# Nanobody mutations against a bacterial DUF2007 domain-containing protein

The target was a bacterial DUF2007 domain-containing protein.

Target sequence: MWVEVKKANSLAIAEMWKECFEGEGVPARIMPVSGLPIGQEIAAYTVLVPQDKEHVIKDILRKL

Starting nanobody: EVQLVESGGGLVQPGRSLTLSCAASGFNLRSNASGWYRQAPGKQRELVAAIIIFLTSYADSVKGRFTISRDNAKNSIYLQMNSLRPEDTALYYCAAEGYLSAEIYWGQGTQVTVSS

Folding the sequences together gives this model.
């Protein structure tokens, strides 16, 4: 199951979060907010990770 | 209250350099995504450069010429713009994502004009 761990207001920012999480060994996916086509640069996006990895991501974000 | 204050814009000749600055208050840039956007007349606003944590990203049209950086002690980001071209002429905006929201916060913009 995939759970949201971050929101982003541009595709580039969402992709940077995805790269960050993947660099820590956690797979990540980007989804546009419902009803919006992917590909718009300035739009709302969510970044999702597997539920069993959510605690790893929350630990990384807490240390920031 | 979140504030973003840009500075450093101006009129310059092609091939010259400018440094844009953006000072943030009311939240910590270190913990959030931030970056520079620009909008030229008649065009859509585009992302120029972004920074989170230790990662940076650039628009293809500025790679190798522009560099984004962050100074956490000053809670500021910068855009070093080298080898400026007339097509870089635009209103440049500093932007940051909110800490607890999906909102994006924008500065008022600083004009960069590259012309002979």
């Amino acid at each position: 199951m995939w759970v949201e761990v971050k929101k982003a207001n541009s595709l580039a920012i969402a992709e940077m979060w995805k790269e960050c999480f993947e660099g820590e060994g956690v797979p990540a996916r980007i989804m546009p907010v419902s009803g919006l086509p992917i590909g718009q640069e300035i739009a709302a996006y969510t970044v999702l990770v597997p539920q069993d990895k959510e605690h790893v991501i929350k630990d990384i974000l807490r240390k920031l | 209250e979140v504030q973003l204050v840009e500075s450093g814009g101006g009129l310059v000749q092609p091939g010259r350099s400018l440094t844009l600055s953006c000072a943030a208050s009311g939240f910590n840039l270190r913990s959030n995504a931030s970056g520079w956007y620009r909008q030229a007349p008649g065009k859509q606003r585009e992302l120029v450069a972004a920074i989170i944590i230790f990662l940076t990203s650039y628009a293809d049209s500025v790679k190798g010429r522009f560099t984004i950086s962050r100074d956490n002690a000053k809670n500021s980001i910068y855009l070093q713009m080298n080898s400026l071209r007339p097509e870089d002429t635009a209103l440049y905006y500093c932007a940051a994502e909110g800490y607890l929201s999906a909102e994006i916060y924008w500065g008022q913009g600083t004009q960069v004009t590259v012309s002979s």

All structures, and all gains, losses and neutral effects described here, were computed rather than measured.

## Ile53Leu + Ser57Arg + Glu103Asp

In the starting nanobody, the first parent, CDR2 residue Ile53 lay against target Trp17 and Leu64, and Ser57 against target Met16. Glu103 in CDR3 grazed target Asn9. The three mutations were predicted to be tolerated but brought no gain, so the parent stayed.

Arg57 formed a salt bridge with target Glu15, while Leu53 lost the tryptophan contact. The two effects may have cancelled.

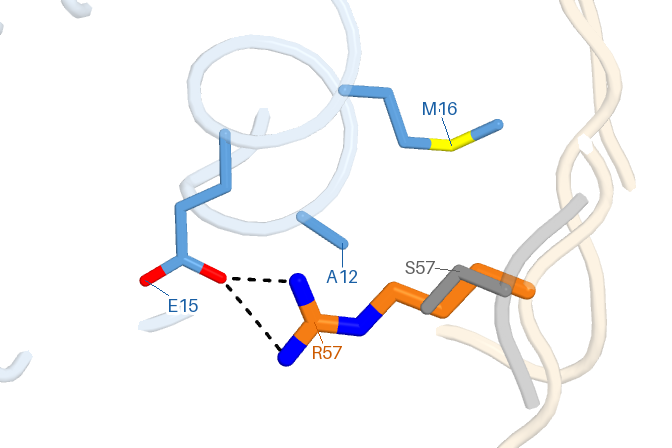
Ser57Arg beside target Ala12, Glu15 and Met16, with the old side chain gray, the new one orange and target residues blue. The close-ups each come from a single predicted structure, whose polar contacts are dashed; the text goes by what most predictions agree on, which may be fewer bonds.

## Ile52Val + Leu55Lys + Glu97Ser

In CDR2, Ile52 covered target Met16 and Trp17, and Leu55 covered Met16, Glu19 and Cys20 on the same target helix. Glu97 in CDR3 touched target Ala8, Asn9 and Ile13, hydrogen-bonding to the Asn9 backbone. Computed binding hardly moved, and the variant was set aside.

Val52 retained both partners, Lys55 kept only the cysteine, and Ser97 made little contact. New contacts from binder Arg30 to target Leu64, and binder Ile53 to target Cys20, perhaps compensated.

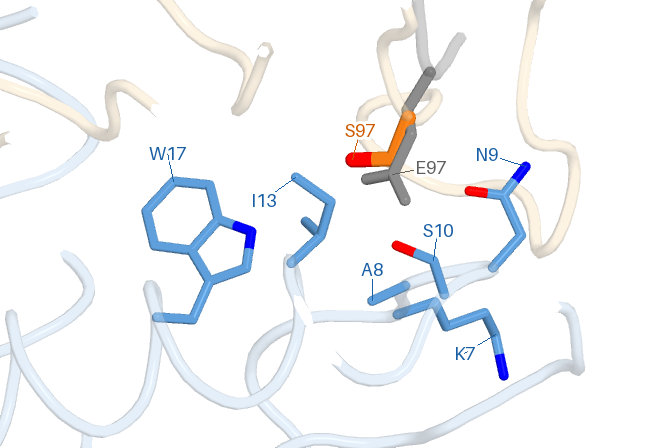
Glu97Ser near target Ala8, Asn9 and Ile13.

## Ile52Val + Thr56Ile + Glu103Leu

Ile52 was again shortened over target Met16 and Trp17. Thr56 in CDR2 and Glu103 had only brushed target Met16 and Asn9, respectively. This combination was predicted to be tolerated, leaving the parent unchanged.

Valine preserved the packing, suggesting that isoleucine's extra carbon was dispensable. The other two new side chains remained peripheral.

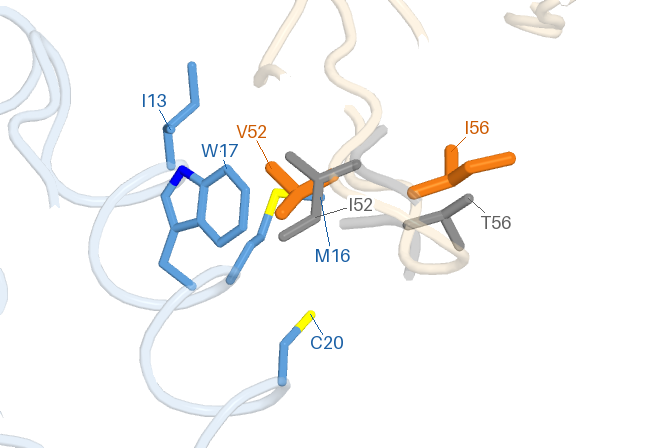
Ile52Val and Thr56Ile with target Met16 and Trp17.

## Thr56Tyr + Ala102Gln + Ile104Gln

Thr56 skimmed target Met16. In CDR3, Ala102 touched target Lys7 and made a backbone hydrogen bond to target Asn9, which Ile104 also contacted. Computed binding stayed about level, and the mutations were not kept.

Gln104 hydrogen-bonded to that asparagine, but Gln102 and Tyr56 made only glancing contacts. Binder Glu97 exchanged its earlier contacts with target Ala8, Ile13 and the Asn9 backbone for a salt bridge with target Lys6, apparently an even trade overall.

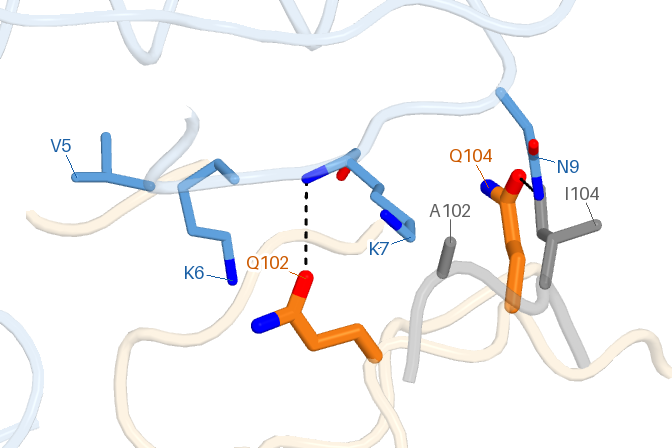
Ala102Gln and Ile104Gln near target Lys6, Lys7 and Asn9, with the old binder laid onto the new pose.

## Ser31Asp + Ala33Arg + Leu55Ile

In CDR1, Ser31 just reached target Leu64 and Ala33 rested on target Ile13. Leu55 spanned target Met16, Glu19 and Cys20. Together the mutations were predicted to be damaging and were dropped.

The variant could not be placed reliably on the target. Arginine may have been too large and polar for alanine's hydrophobic site, although its effect was not isolated.

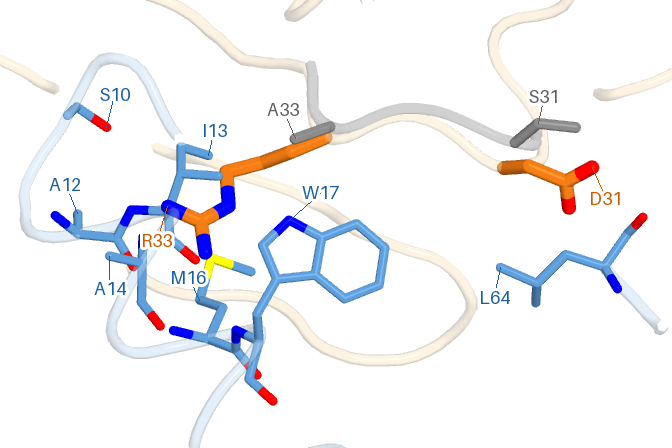
Ala33Arg and Ser31Asp, laid onto the earlier pose, near target Ile13, Trp17 and Leu64.

## Ser31Gly

This mutation removed the side chain of Ser31, which scarcely met target Leu64. Computed binding went up, and the variant became the parent.

Gly31 only grazed target Trp17 and Leu64, so contacts did not explain the gain. Glycine may have allowed CDR1 a more suitable backbone conformation.

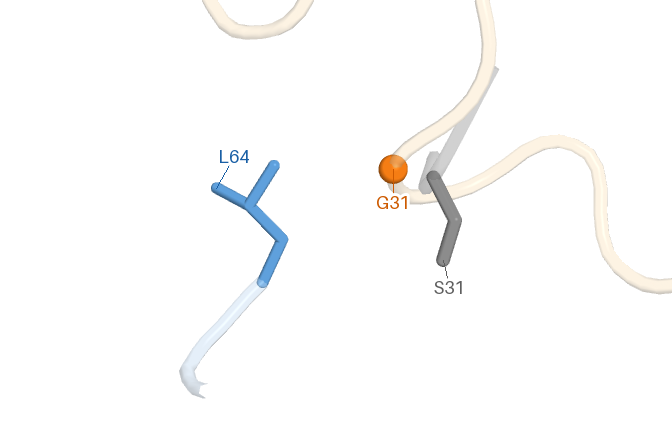
Ser31Gly beside target Leu64.

## Leu55Ile + Ser57Thr + Ser101Met

In the new parent, Leu55 contacted target Met16 and Glu19, Ser57 shared that methionine, and Ser101 in CDR3 brushed target Lys7. With all three replaced, computed binding went down, so the parent was retained.

Ile55 shifted to target Cys20, Thr57 stayed on the methionine, and Met101 found no stable partner. Binder Glu97 lost its hydrogen bond to the target backbone. Two additional beta-branched residues may have altered how CDR2 sat on the helix.

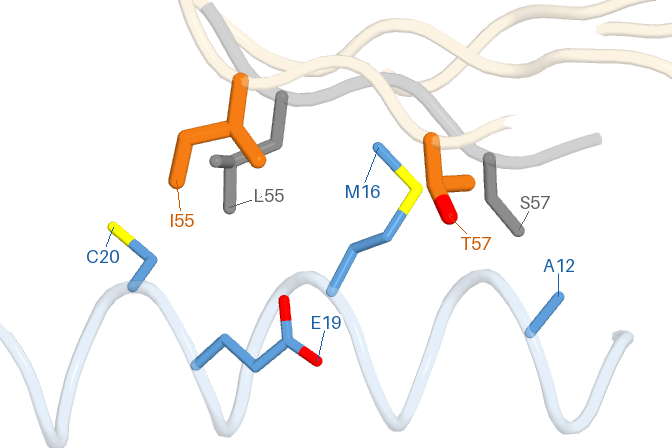
Leu55Ile and Ser57Thr with target Met16, Glu19 and Cys20.

## Thr56Ile

Thr56, at the fringe of target Met16, was now mutated alone. The change was predicted to be damaging and was discarded.

No dependable complex emerged to explain why. The same mutation had been tolerated alongside Ile52Val + Glu103Leu, before Gly31 was present, so its effect probably depended on the surrounding sequence.

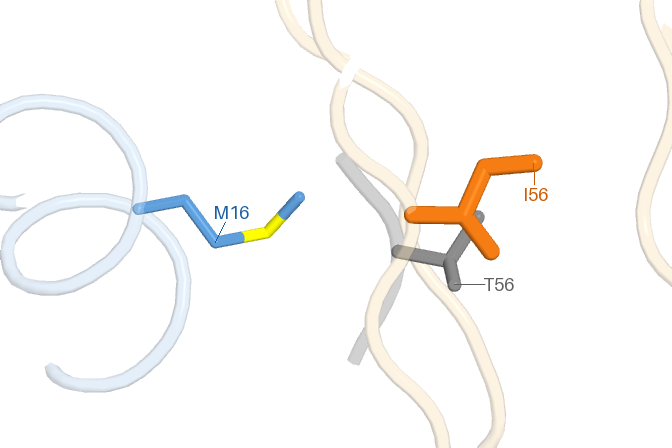
Thr56Ile beside target Met16.

## Ala33Phe + Ala102Gln + Ile104Gln

Ala33, Ala102 and Ile104 met target Ile13, Lys7 and Asn9, respectively. Replacing them sent computed binding down, and the parent stood.

The binding orientation became uncertain. Because both glutamines had been tolerated earlier, albeit in another background, crowding by Phe33 was the likelier cause.

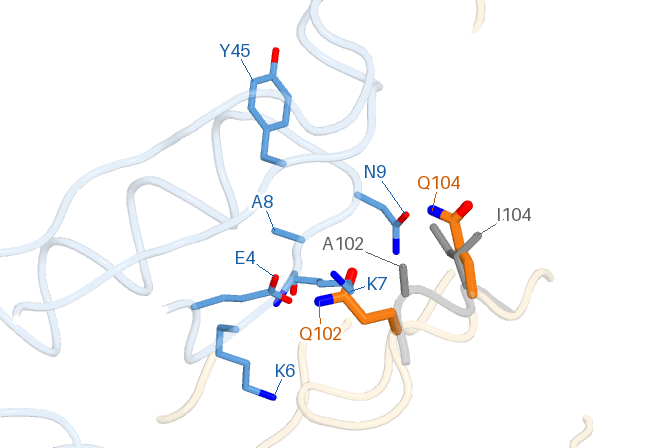
Ala102Gln and Ile104Gln, laid onto the earlier pose, near target Lys7, Ala8 and Asn9.

## Ile52Val + Ile53Leu + Ser57Arg

All three sites lay in CDR2, with Ile52 against target Met16 and Trp17, Ile53 against target Leu64, and Ser57 against target Met16. The combination was predicted to be advantageous and joined Gly31 in the parent.

Val52 kept its partners, Leu53 added target Cys20, and Arg57 formed salt bridges with target Glu15 and Glu19. Binder Glu97 switched toward target Lys6. Pairing a positive charge with glutamates one helical turn apart plausibly helped, though each mutation had previously appeared in a neutral variant.

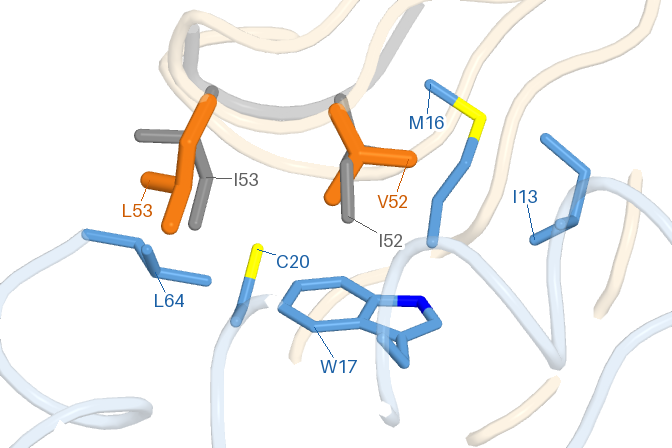
Ile52Val and Ile53Leu among target Met16, Trp17, Cys20 and Leu64.

## Ala33Pro + Leu55Gly + Ile104Leu

Ala33 now touched target Ile13 and Trp17, Leu55 lay across target Met16, Glu19 and Cys20, and Ile104 met target Ala8 and Asn9. Computed binding went down sharply, and the variant was rejected.

Its placement was too uncertain to assign contacts. Proline could have distorted the backbone, while glycine removed a side chain that had covered part of the target helix.

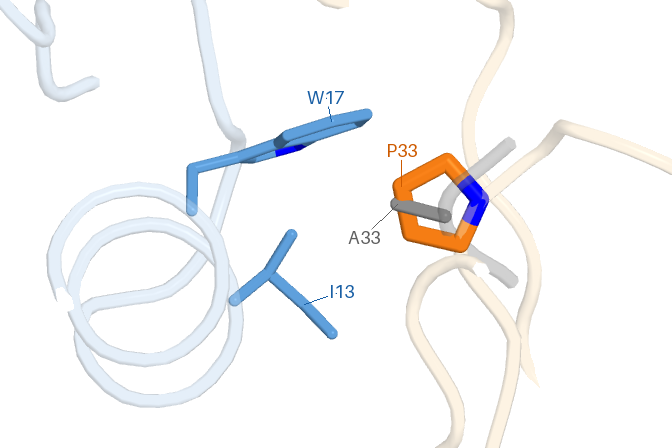
Ala33Pro beside target Ile13 and Trp17.

## Ala50Met + Arg57Lys + Ile104Leu

Ala50 in CDR2 faced target Ile13 and Met16, Arg57 paired with target Glu15 and Glu19, and Ile104 contacted target Ala8 and Asn9. These mutations were predicted to be strongly advantageous, and all were carried forward.

Met50 presented a longer hydrophobic side chain to the same two partners. Lys57 kept the target Glu15 bridge and lay along target Ala12 and Met16, while Leu104 touched target Asn9 and Ile13. Binder framework residues Tyr37 and Arg45 gained contacts with target Glu41 and Ile42, respectively. Fuller packing around the helix probably contributed, but no single mutation could be credited.

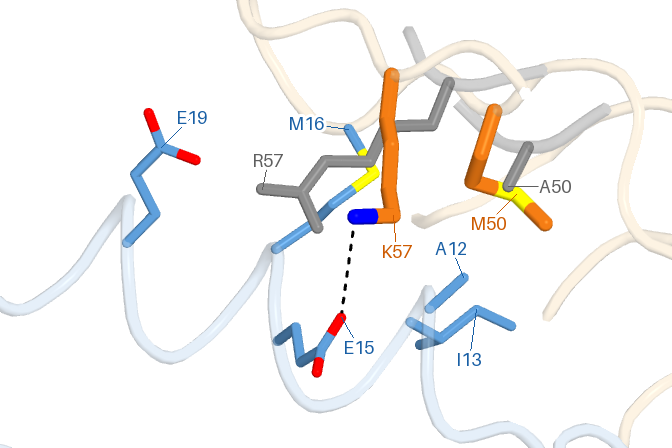
Arg57Lys and Ala50Met with target Ala12, Ile13, Glu15, Met16 and Glu19.

## Met50Ala + Leu55Ile + Lys57Ser

Met50, on target Ile13 and Met16, and Lys57, paired with target Glu15, reverted to their starting identities. Leu55, on target Glu19 and Cys20, became isoleucine. Computed binding went down steeply, so the parent remained.

Ala50 no longer reached target Ile13, Ser57 offered no salt bridge, and binder Tyr37 lost target Glu41. Ile55 still lay along the helix, which suggested that the reversions mattered more.

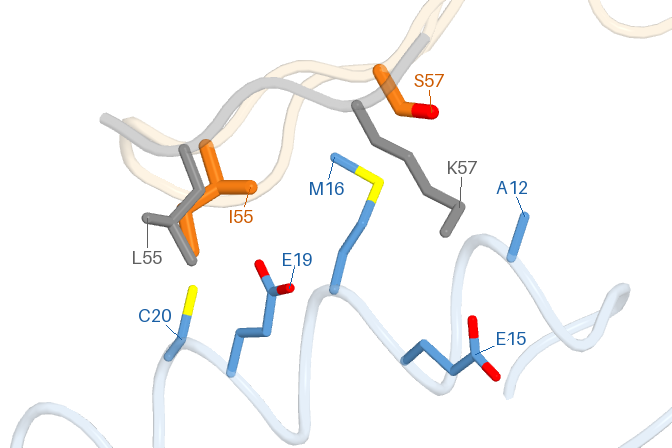
Leu55Ile and Lys57Ser with target Glu15, Met16, Glu19 and Cys20.

## Met50Ile + Leu55Met + Glu103Leu

Met50 covered target Ile13 and Met16, Leu55 met target Glu19 and Cys20, and Glu103 skimmed target Asn9. The set was predicted to be severely damaging and was not adopted.

Ile50 kept both partners, and Met55 exchanged target Glu19 for Met16. Binder Glu97 lost its bonds to target Lys6 and Trp17, and binder Leu53 left target Cys20. Side-chain shape therefore seemed to matter beyond hydrophobicity, with branched isoleucine perhaps fitting less well than flexible methionine at position 50.

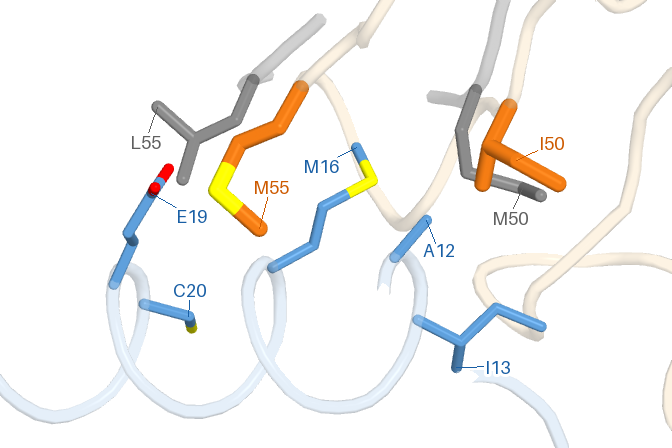
Met50Ile and Leu55Met with target Ile13, Met16, Glu19 and Cys20.

## Val52Leu + Tyr99Ala + Leu104Gly

Val52 sat on target Met16 and Trp17, Tyr99 in CDR3 brushed target Arg62 and Leu64, and Leu104 contacted target Asn9 and Ile13. Computed binding was essentially unchanged, and the parent was kept.

Leu52 preserved the packing, while Ala99 and Gly104 made little or no contact. Those two CDR3 side chains apparently mattered little, unless Leu52 offset their loss.

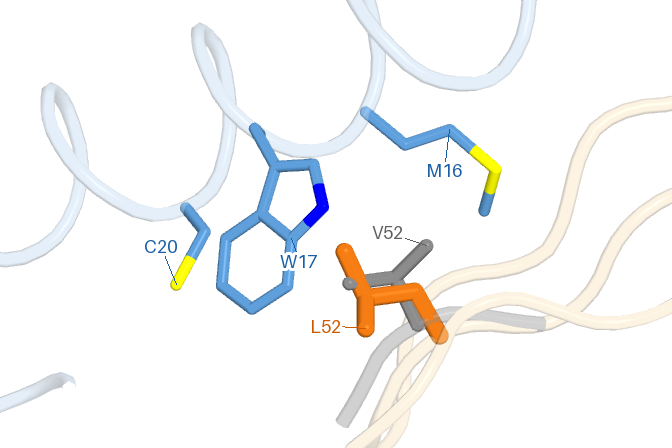
Val52Leu beside target Met16, Trp17 and Cys20.

## Val52Thr + Leu55Met + Tyr99Phe

Val52 lay against target Met16 and Trp17, Leu55 against target Glu19 and Cys20, and Tyr99 marginally against target Arg62 and Leu64. The mutations were predicted to be highly damaging and were left behind.

Thr52 lost the tryptophan, Met55 lost the cysteine, and Phe99 had no lasting contact. Binder Leu53 also came away from target Cys20 and Leu64. A hydroxyl in the hydrophobic patch may have been costly, as may Met55, which had appeared in another steep decline.

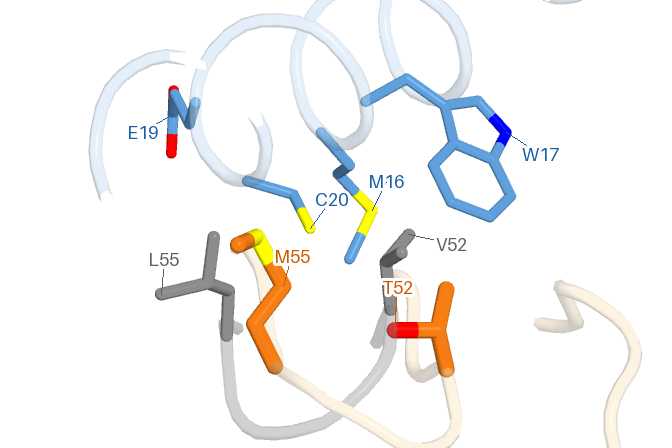
Leu55Met and Val52Thr with target Met16, Trp17, Glu19 and Cys20.

## Ser31Gly + Ala50Met + Ile52Val + Ile53Leu + Ser57Lys + Ile104Leu

The best design carried these six mutations. Its interface was modelled with confidence, and its computed binding was far above that of the starting nanobody.

Final sequence: EVQLVESGGGLVQPGRSLTLSCAASGFNLRGNASGWYRQAPGKQRELVAMIVLFLTKYADSVKGRFTISRDNAKNSIYLQMNSLRPEDTALYYCAAEGYLSAELYWGQGTQVTVSS

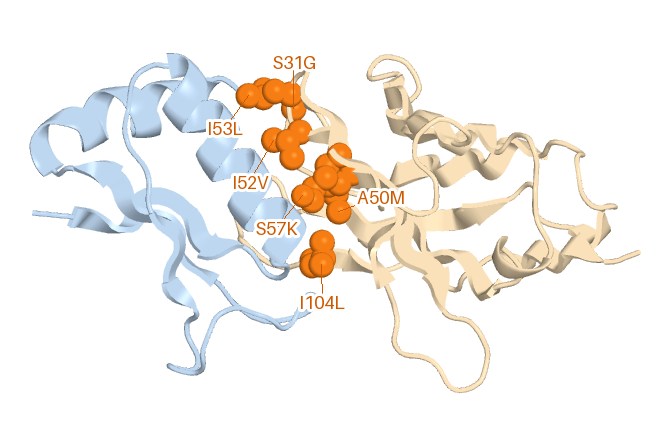
The whole final complex, with the target pale blue, the binder pale orange and side chains that differ from the start as orange spheres.

The predictions favored a hydrophobic CDR2 surface over target Ile13, Met16, Trp17 and Cys20. In the binder, this meant methionine at 50, an aliphatic residue at 52, and leucines at 53 and 55. A positive side chain at 57 complemented target Glu15, while CDR1 did best with glycine at 31 and alanine at 33.

Around that core, binder Glu97 bonded to target Lys6 and Trp17, and the Ala102 backbone to target Asn9. Framework residues Tyr37, Arg45 and Trp106 gathered around target Ile42. CDR3 appeared more forgiving than the core, with replacements at 97, 99, 102, 103 and 104 all occurring in neutral variants.

The predictions disfavored variants with bulky residues or proline at binder position 33, alanine or isoleucine in place of Met50, threonine at 52, or isoleucine, methionine or glycine at 55. Those cautions all came from combined mutations. Only Thr56Ile was predicted to be damaging on its own, and only Ser31Gly to be advantageous on its own.